# Tuning a nanobody against a ribonuclease P protein

A phenylalanine sat on a strand at the heart of this site, its ring set among prolines, polar loop residues and basic side chains. The target was the protein component of ribonuclease P from Acanthopleuribacteraceae, and the binder was a 116-residue nanobody. All structures and outcomes here were computed, so they are plausible predictions that no experiment has checked.

Target sequence: MRDKRFLKRNHLRKSSEFQKVFQRGRKVVTYTLIFRVLPNDLPESRIGLTVSRKVGKATKRNLIKRRVREAFRERKALFPQGFDIVISPRRGILERSFQDYQKSFDILLRKLQRSGAPS

Starting nanobody: EVQLVESGGGLVQAGGSLRLFCAASGFTFSSYNMAWLRQAPGKRREWVALINRAGWALYADSVKDRFTISRDNAKNTVSLQMNSLKPEDTAIYFCARHVNGDYTLWGQGTQVTVSS

Modelled complex:
């Protein structure tokens, strides 16, 4: 059974890792979040968040980060393995509900498919 | 010797199907992500599909729901099932090994021609 906790090994940490995903990843644009997806050479997926200081004060930015991490955590057991994913908020993020974050993750998961499954 | 060899290309009518195969040798196939790319006449080579070593796939928007990438680690093959083919799918199709955003090994390509 896959661990549903959001663990340290599930985070992108280094600036160079973020830059590689920005430069080489495939962009998946949704209503609330933008995902950039790059296959990695690890047994598991990692996520990184970029929340500009221009979005708002630290309290607002921390709320966004918490919501992104929560939406990911809810889906971790079924989450695709082996991708580095950088997540950015879209314009208007402060006006979105948690359900909007959830919908964005569901769109991402629909675009990432198991081998041999009909699409 | 480390190589990728594509097969299964040919001439097919629009609306038809083809299945491409890529045979890998000389490296630990199951440890690598694999991709298909294509190059149409006069165009740049473009990414079509990728399958990571855990078996998850990602597709270009132009082929989503029509093409399916899969891998068989026991046979060291990656394949591309192409359904509902269109004349704009005409290209040389290349199998490639993918590492950290780079293509580190290429096949020679196989021609796919879709007639109207």
């Amino acid at each position: 059974m896959r661990d549903k906790r959001f663990l340290k090994r599930n985070h992108l940490r280094k600036s160079s890792e973020f830059q590689k995903v920005f430069q080489r990843g495939r962009k998946v644009v949704t209503y609330t979040l933008i995902f950039r997806v790059l296959p990695n050479d690890l047994p598991e997926s990692r996520i990184g968040l970029t929340v500009s200081r221009k979005v708002g004060k630290a309290t607002k930015r921390n709320l966004i980060k918490r919501r992104v991490r929560e939406a990911f955590r809810e889906r971790k057991a079924l989450f695709p393995q082996g991708f580095d994913i950088v997540i950015s908020p879209r314009r208007g993020i402060l006006e979105r509900s948690f359900q909007d974050y959830q919908k964005s993750f569901d769109i991402l998961l629909r675009k990432l498919q198991r081998s041999g499954a009909p699409s | 010797e480390v190589q990728l060899v594509e097969s299964g290309g040919g001439l097919v009518q629009a609306g038809g199907s083809l299945r491409l195969f890529c045979a890998a040798s000389g490296f630990t196939f199951s440890s690598y992500n694999m991709a298909w790319l294509r190059q149409a006449p006069g165009k740049r080579r473009e990414w079509v599909a990728l399958i990571n070593r855990a078996g998850w796939a990602l597709y270009a928007d132009s082929v989503k729901d029509r093409f399916t990438i899969s891998r068989d680690n026991a046979k060291n093959t990656v394949s591309l099932q192409m359904n509902s083919l269109k004349p704009e799918d005409t290209a040389i199709y290349f199998c490639a090994r993918h590492v950290n955003g780079d293509y580190t090994l290429w096949g020679q390509g196989t021609q796919v021609t879709v007639s109207s």

Numbering runs sequentially along each chain, with no antibody scheme. At the start, the nanobody's CDR2 covered that phenylalanine, target F83, and ran alongside target residues L112 to S115. CDR1 and CDR3 met the target's P39 to D41 stretch, and CDR3 also reached target R24.

## Round 1: W to Y at position 56

The variant with W to Y at position 56 was predicted to bind on par with the starting design. This CDR2 tryptophan lay against target P80, Q81, F83, L112, Q113 and R114, and tyrosine reached the same residues, suggesting that a smaller aromatic could cover the patch. Elsewhere, binder N100 lost its hydrogen bond to target D41. The swap was not kept.

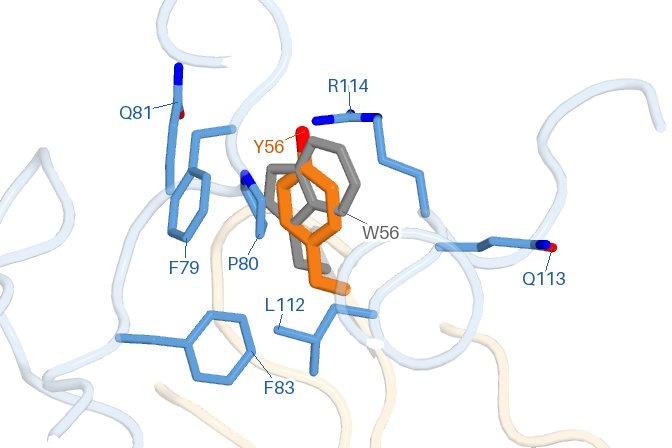
W to Y at position 56 near target P80, F83 and L112, with the old side chain gray, the new one orange and target residues blue. Here and below, any dashes link polar atoms that lie close in one sampled model; the text counts only contacts that most of the models share.

## Round 2: N to K at position 52

For N to K at position 52, the affinity prediction was a steep decline. The CDR2 asparagine had hydrogen-bonded to the backbone of target Q81 while resting on F83. With lysine, no reliable binding arrangement emerged. A long, charged chain was probably a poor substitute for a compact amide against this backbone.

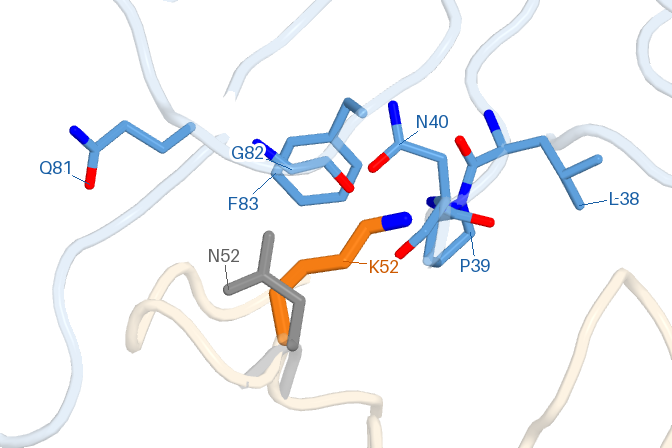
N to K at position 52, overlaid on the earlier pose beside target Q81, G82 and F83.

## Round 3: N to S at position 52 and D to Y at position 102

It seemed from the prediction that N to S at position 52, with D to Y at position 102, left affinity far lower. The complex could not be placed with any certainty. Serine may have been too short to reach the target Q81 backbone, while tyrosine removed the CDR3 aspartate's salt bridge to target R24. Either swap could have been responsible.

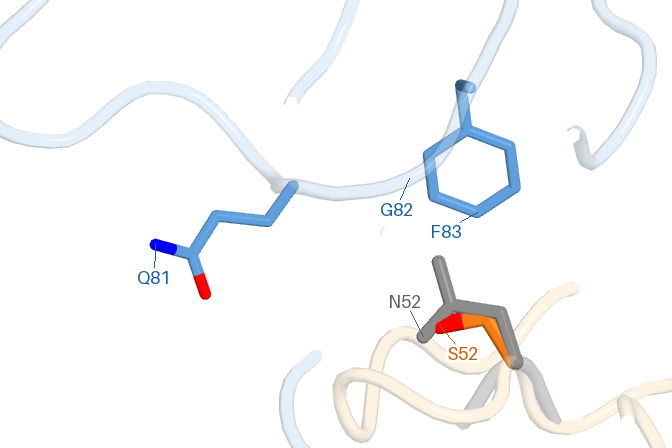
N to S at position 52, overlaid on the earlier pose near target Q81, G82 and F83.

## Round 4: N to W at position 52 and D to K at position 102

Predicted affinity after N to W at position 52 and D to K at position 102 stood far below that of the starting design. The binding geometry was again uncertain. Tryptophan plausibly crowded the space by target Q81 and F83, and lysine put a positive charge where aspartate had paired with target R24. Their effects could not be separated, and the starting design remained in place.

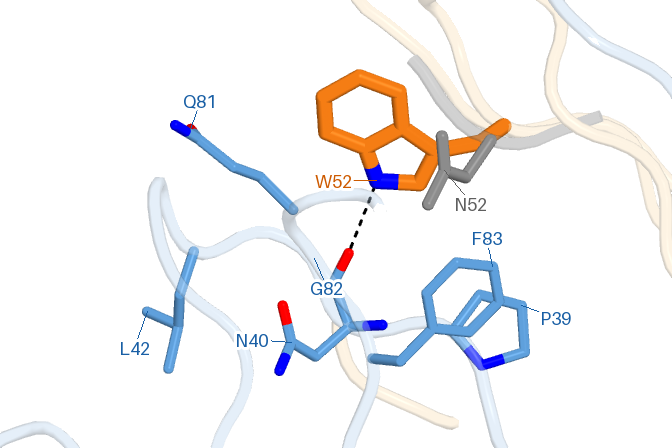
N to W at position 52 among target P39, N40, Q81 and F83.

## Round 5: A to T at position 57

With A to T at position 57, the modelled binder appeared to hold the target more tightly. This CDR2 alanine had formed a backbone-to-backbone hydrogen bond with target Q113. Threonine kept it, added a side-chain bond to the Q113 backbone and leaned on target S115. Its hydroxyl and methyl groups apparently suited the exposed loop, and this became the best design so far.

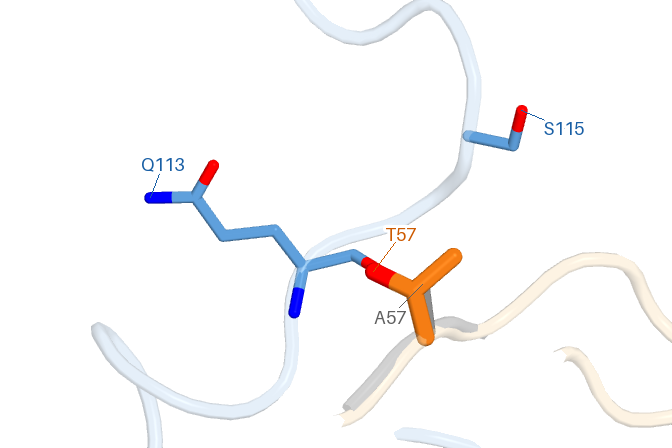
A to T at position 57 beside target Q113 and S115.

## Round 6: N to D at position 33

The variant with N to D at position 33 had much lower computed affinity than the best design so far. In CDR1, N33 had hydrogen-bonded to target D41 and the backbone of N40. Aspartate only grazed P39 and N40, and binder R53 lost its bond to the D41 backbone. Trading a hydrogen-bond donor for a negative charge beside an acidic residue was the likely problem.

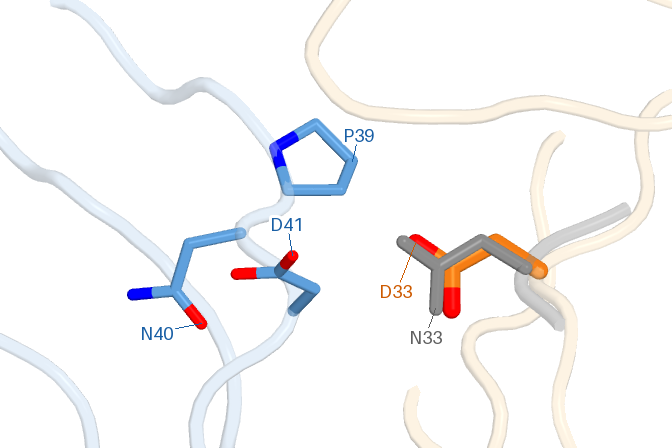
N to D at position 33 next to target P39, N40 and D41.

## Round 7: A to G at position 54 and W to Y at position 56

The variant combining A to G at position 54 with W to Y at position 56 was expected to bind far more weakly. No dependable pose was found. Binder A54 had bonded through its backbone to target R114, which W56 also touched. Tyrosine alone had been tolerated in the starting design, so the more flexible glycine, or the combination, may have unsettled CDR2.

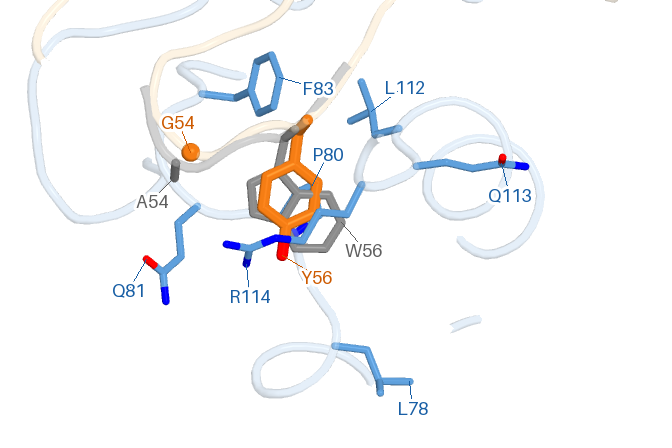
W to Y at position 56 and A to G at position 54, with target P80, Q81, F83 and R114.

## Round 8: I to L at position 51 and N to G at position 100

For I to L at position 51 with N to G at position 100, the forecast was an improvement in affinity. In CDR2, leucine merely brushed target S115, as isoleucine had. In CDR3, glycine kept the backbone hydrogen bonds to target K20 and D41 but gave up asparagine's side-chain bond to D41. The contacts did not explain the gain, and neither swap could be credited alone. Both were carried forward.

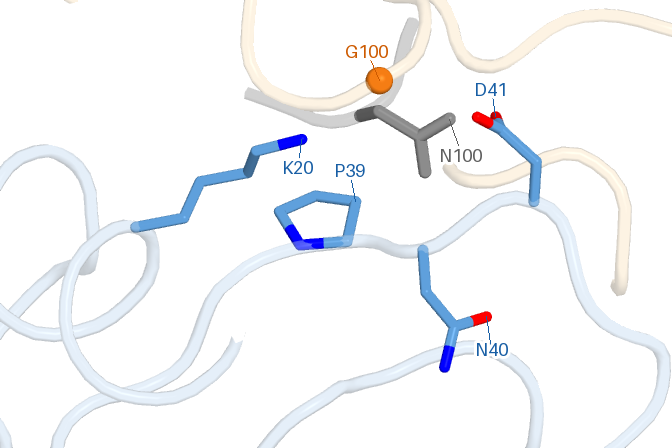
N to G at position 100 near target K20, N40 and D41.

## Round 9: A to G at position 54

A to G at position 54, now on its own, seemed to leave predicted affinity lower. In the best design so far, alanine made only slight contact with target Q81 and R114. Glycine gained a backbone hydrogen bond to R114, so the contacts did not account for the decline. Extra loop flexibility was a possible cost, consistent with round 7.

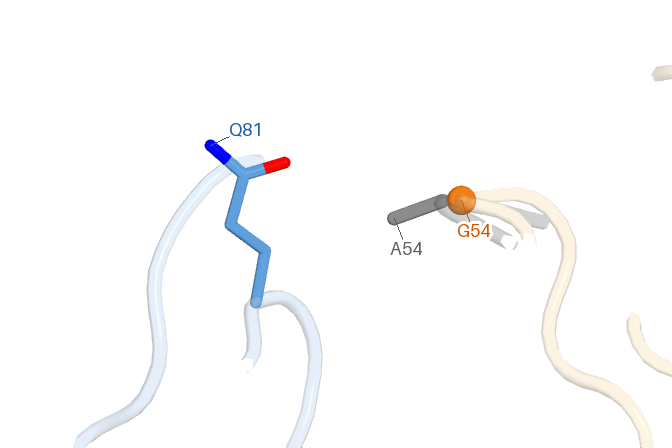
A to G at position 54 beside target Q81.

## Round 10: N to Q at position 52

Computed affinity after N to Q at position 52 fell far below that of the best design so far. Glutamine offered the same amide on a longer chain, yet the model could not settle on a complex. Together with the earlier swaps here, this suggested that bonding to the target Q81 backbone while resting on F83 required asparagine's particular reach.

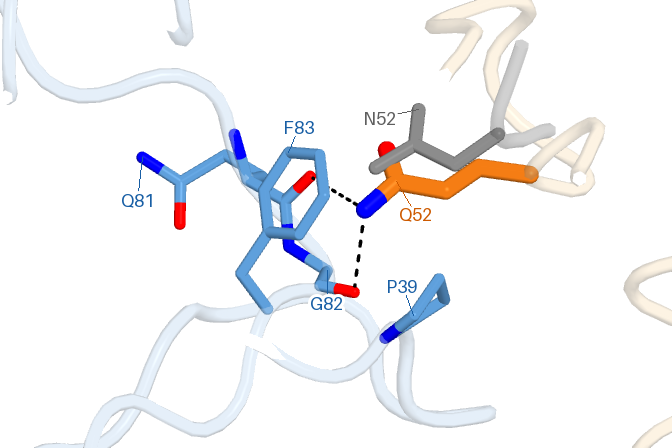
N to Q at position 52 near target P39, Q81 and F83.

## Round 11: L to M at position 51

With L to M at position 51, the binder appeared in the model to bind less tightly. Methionine pressed against target S115, which leucine had hardly reached, but the added contact brought no benefit. This position usually faces a nanobody's core, so its fit there may have mattered more.

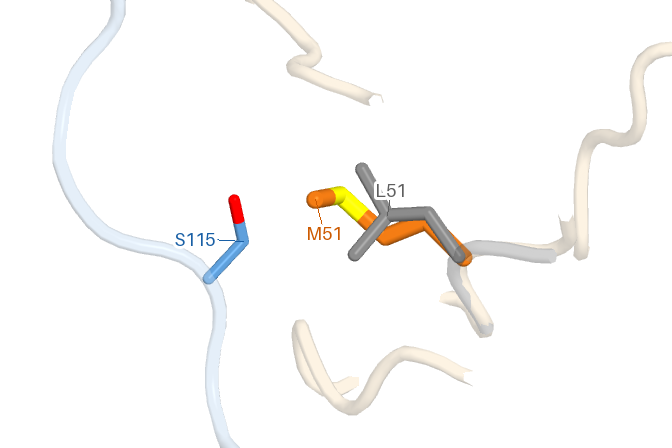
L to M at position 51 beside target S115.

## Round 12: W to L at position 56

The variant with W to L at position 56 came out far lower in predicted affinity, and its placement on the target was unreliable. Tryptophan had spanned target P80, Q81, F83 and L112 to R114. Since tyrosine had covered this patch in round 1, a broad, flat ring seemed to matter more than hydrophobicity alone.

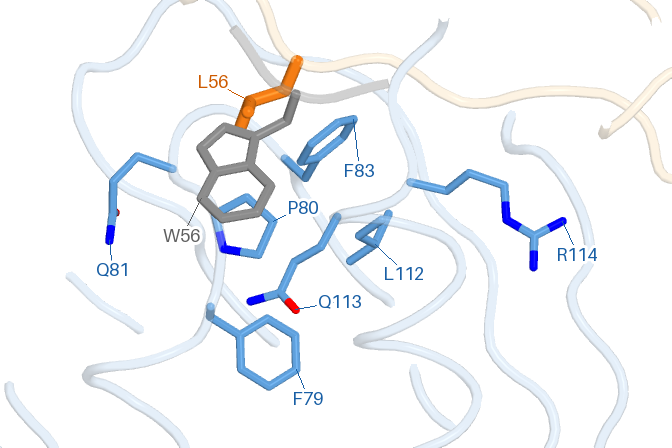
W to L at position 56 among target P80, F83, L112 and R114.

## Round 13: L to Y at position 58

The variant with L to Y at position 58 was predicted to bind much more weakly. This CDR2 leucine had nestled among target R26, V37, K111 and L112, whereas tyrosine gave no trustworthy arrangement. The longer, rigid ring probably did not fit a space that suited a branched aliphatic chain.

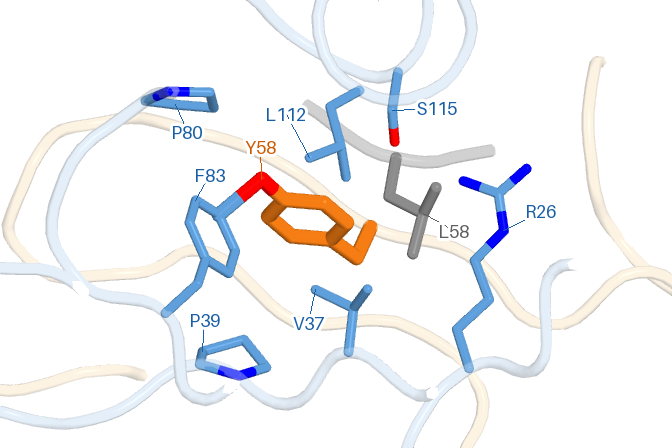
L to Y at position 58 near target R26, V37, F83 and L112.

## Round 14: G to W at position 100

For G to W at position 100, the affinity prediction showed no real departure from the best design so far. Glycine's backbone bonds to target K20 and D41 gave way to tryptophan contacts with E17, K20, L38 and N40 and a hydrogen bond to D84. Binder D102 also gained a salt bridge to target K20. Gains and losses may have cancelled, and glycine stayed.

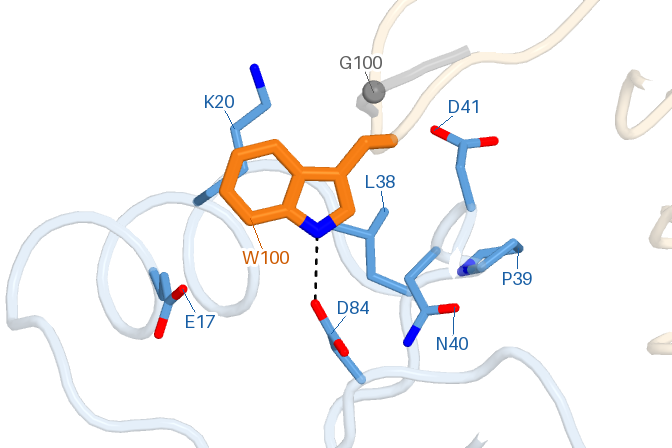
G to W at position 100 among target E17, K20, L38 and D84.

## Round 15: L to V at position 50

It seemed that L to V at position 50 lowered the modelled affinity. Both side chains touched target P39 from the start of CDR2, but with valine, binder N52 lost its contact with target F83. The longer leucine may have helped hold that neighboring residue in place.

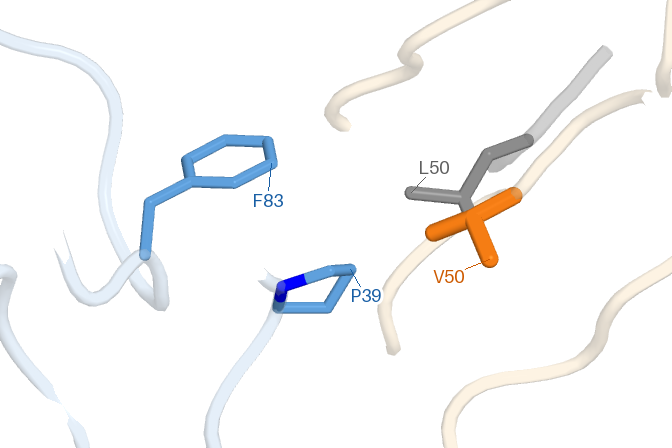
L to V at position 50 beside target P39 and F83.

## Round 16: L to A at position 51

Expected affinity after L to A at position 51 stood below that of the best design so far. Both residues only skimmed target S115, so the interface offered no explanation. With methionine also disfavored, leucine's size and shape may have supported CDR2 from within. Leucine was retained.

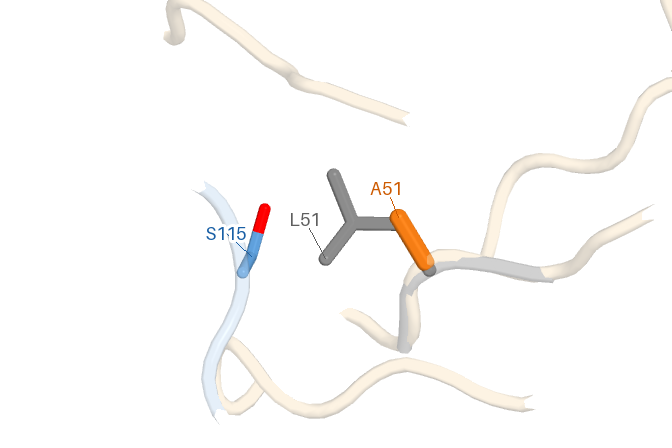
L to A at position 51 near target S115.

## Round 17: G to Y at position 101

With G to Y at position 101, the binder was predicted to grip the target more tightly. This CDR3 glycine had scarcely touched target R24 and L38. Tyrosine lay against E17, K20 and L38, hydrogen-bonded to D84 and made a backbone bond to R24. Binder N33 regained its bond to target D41 and N52 added one to the G82 backbone, while G100 lost its bond to K20. The ring probably filled unused space, with its hydroxyl suited to the nearby aspartate. The swap was kept.

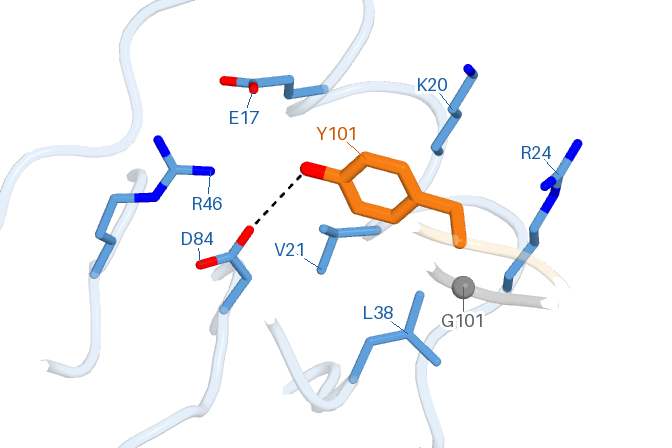
G to Y at position 101 among target E17, K20, R24, L38 and D84.

## What the predictions favored

The best design overall carried I to L at position 51, A to T at position 57, N to G at position 100 and G to Y at position 101. Its predicted binding was far stronger than the starting design's, and its interface was modelled with confidence.

Final nanobody: EVQLVESGGGLVQAGGSLRLFCAASGFTFSSYNMAWLRQAPGKRREWVALLNRAGWTLYADSVKDRFTISRDNAKNTVSLQMNSLKPEDTAIYFCARHVGYDYTLWGQGTQVTVSS

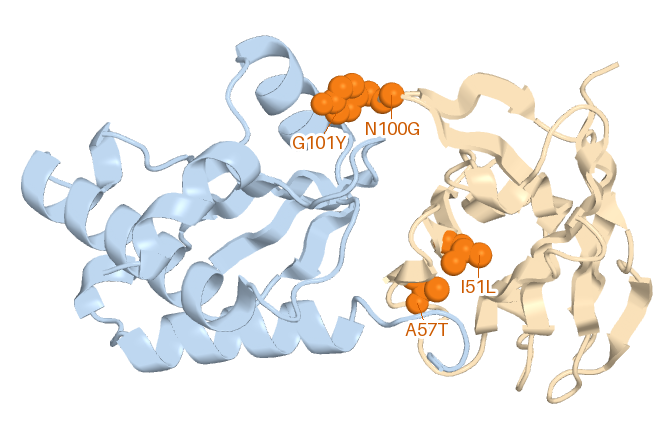
The final complex, with the target pale blue, the binder pale orange and side chains that differ from the start shown as orange spheres.

Around target F83, the predictions favored a closely fitted CDR2: asparagine at binder position 52, a broad aromatic at 56, and leucines at 50 and 58. Threonine at 57 suited the target Q113 backbone, while L51 and A54 seemed to support the loop.

Near target D41, they favored a neutral hydrogen-bond donor at binder position 33. In CDR3, tyrosine at 101 suited the patch formed by target E17, K20, L38 and D84, whereas tryptophan reaching it from 100 brought no net gain. D102 paired with target R24, though its contribution was never tested alone.

The swaps to avoid, according to the predictions, were a negative charge at 33, longer side chains at 52, glycine at 54, leucine at 56, tyrosine at 58, valine at 50, and methionine or alanine at 51.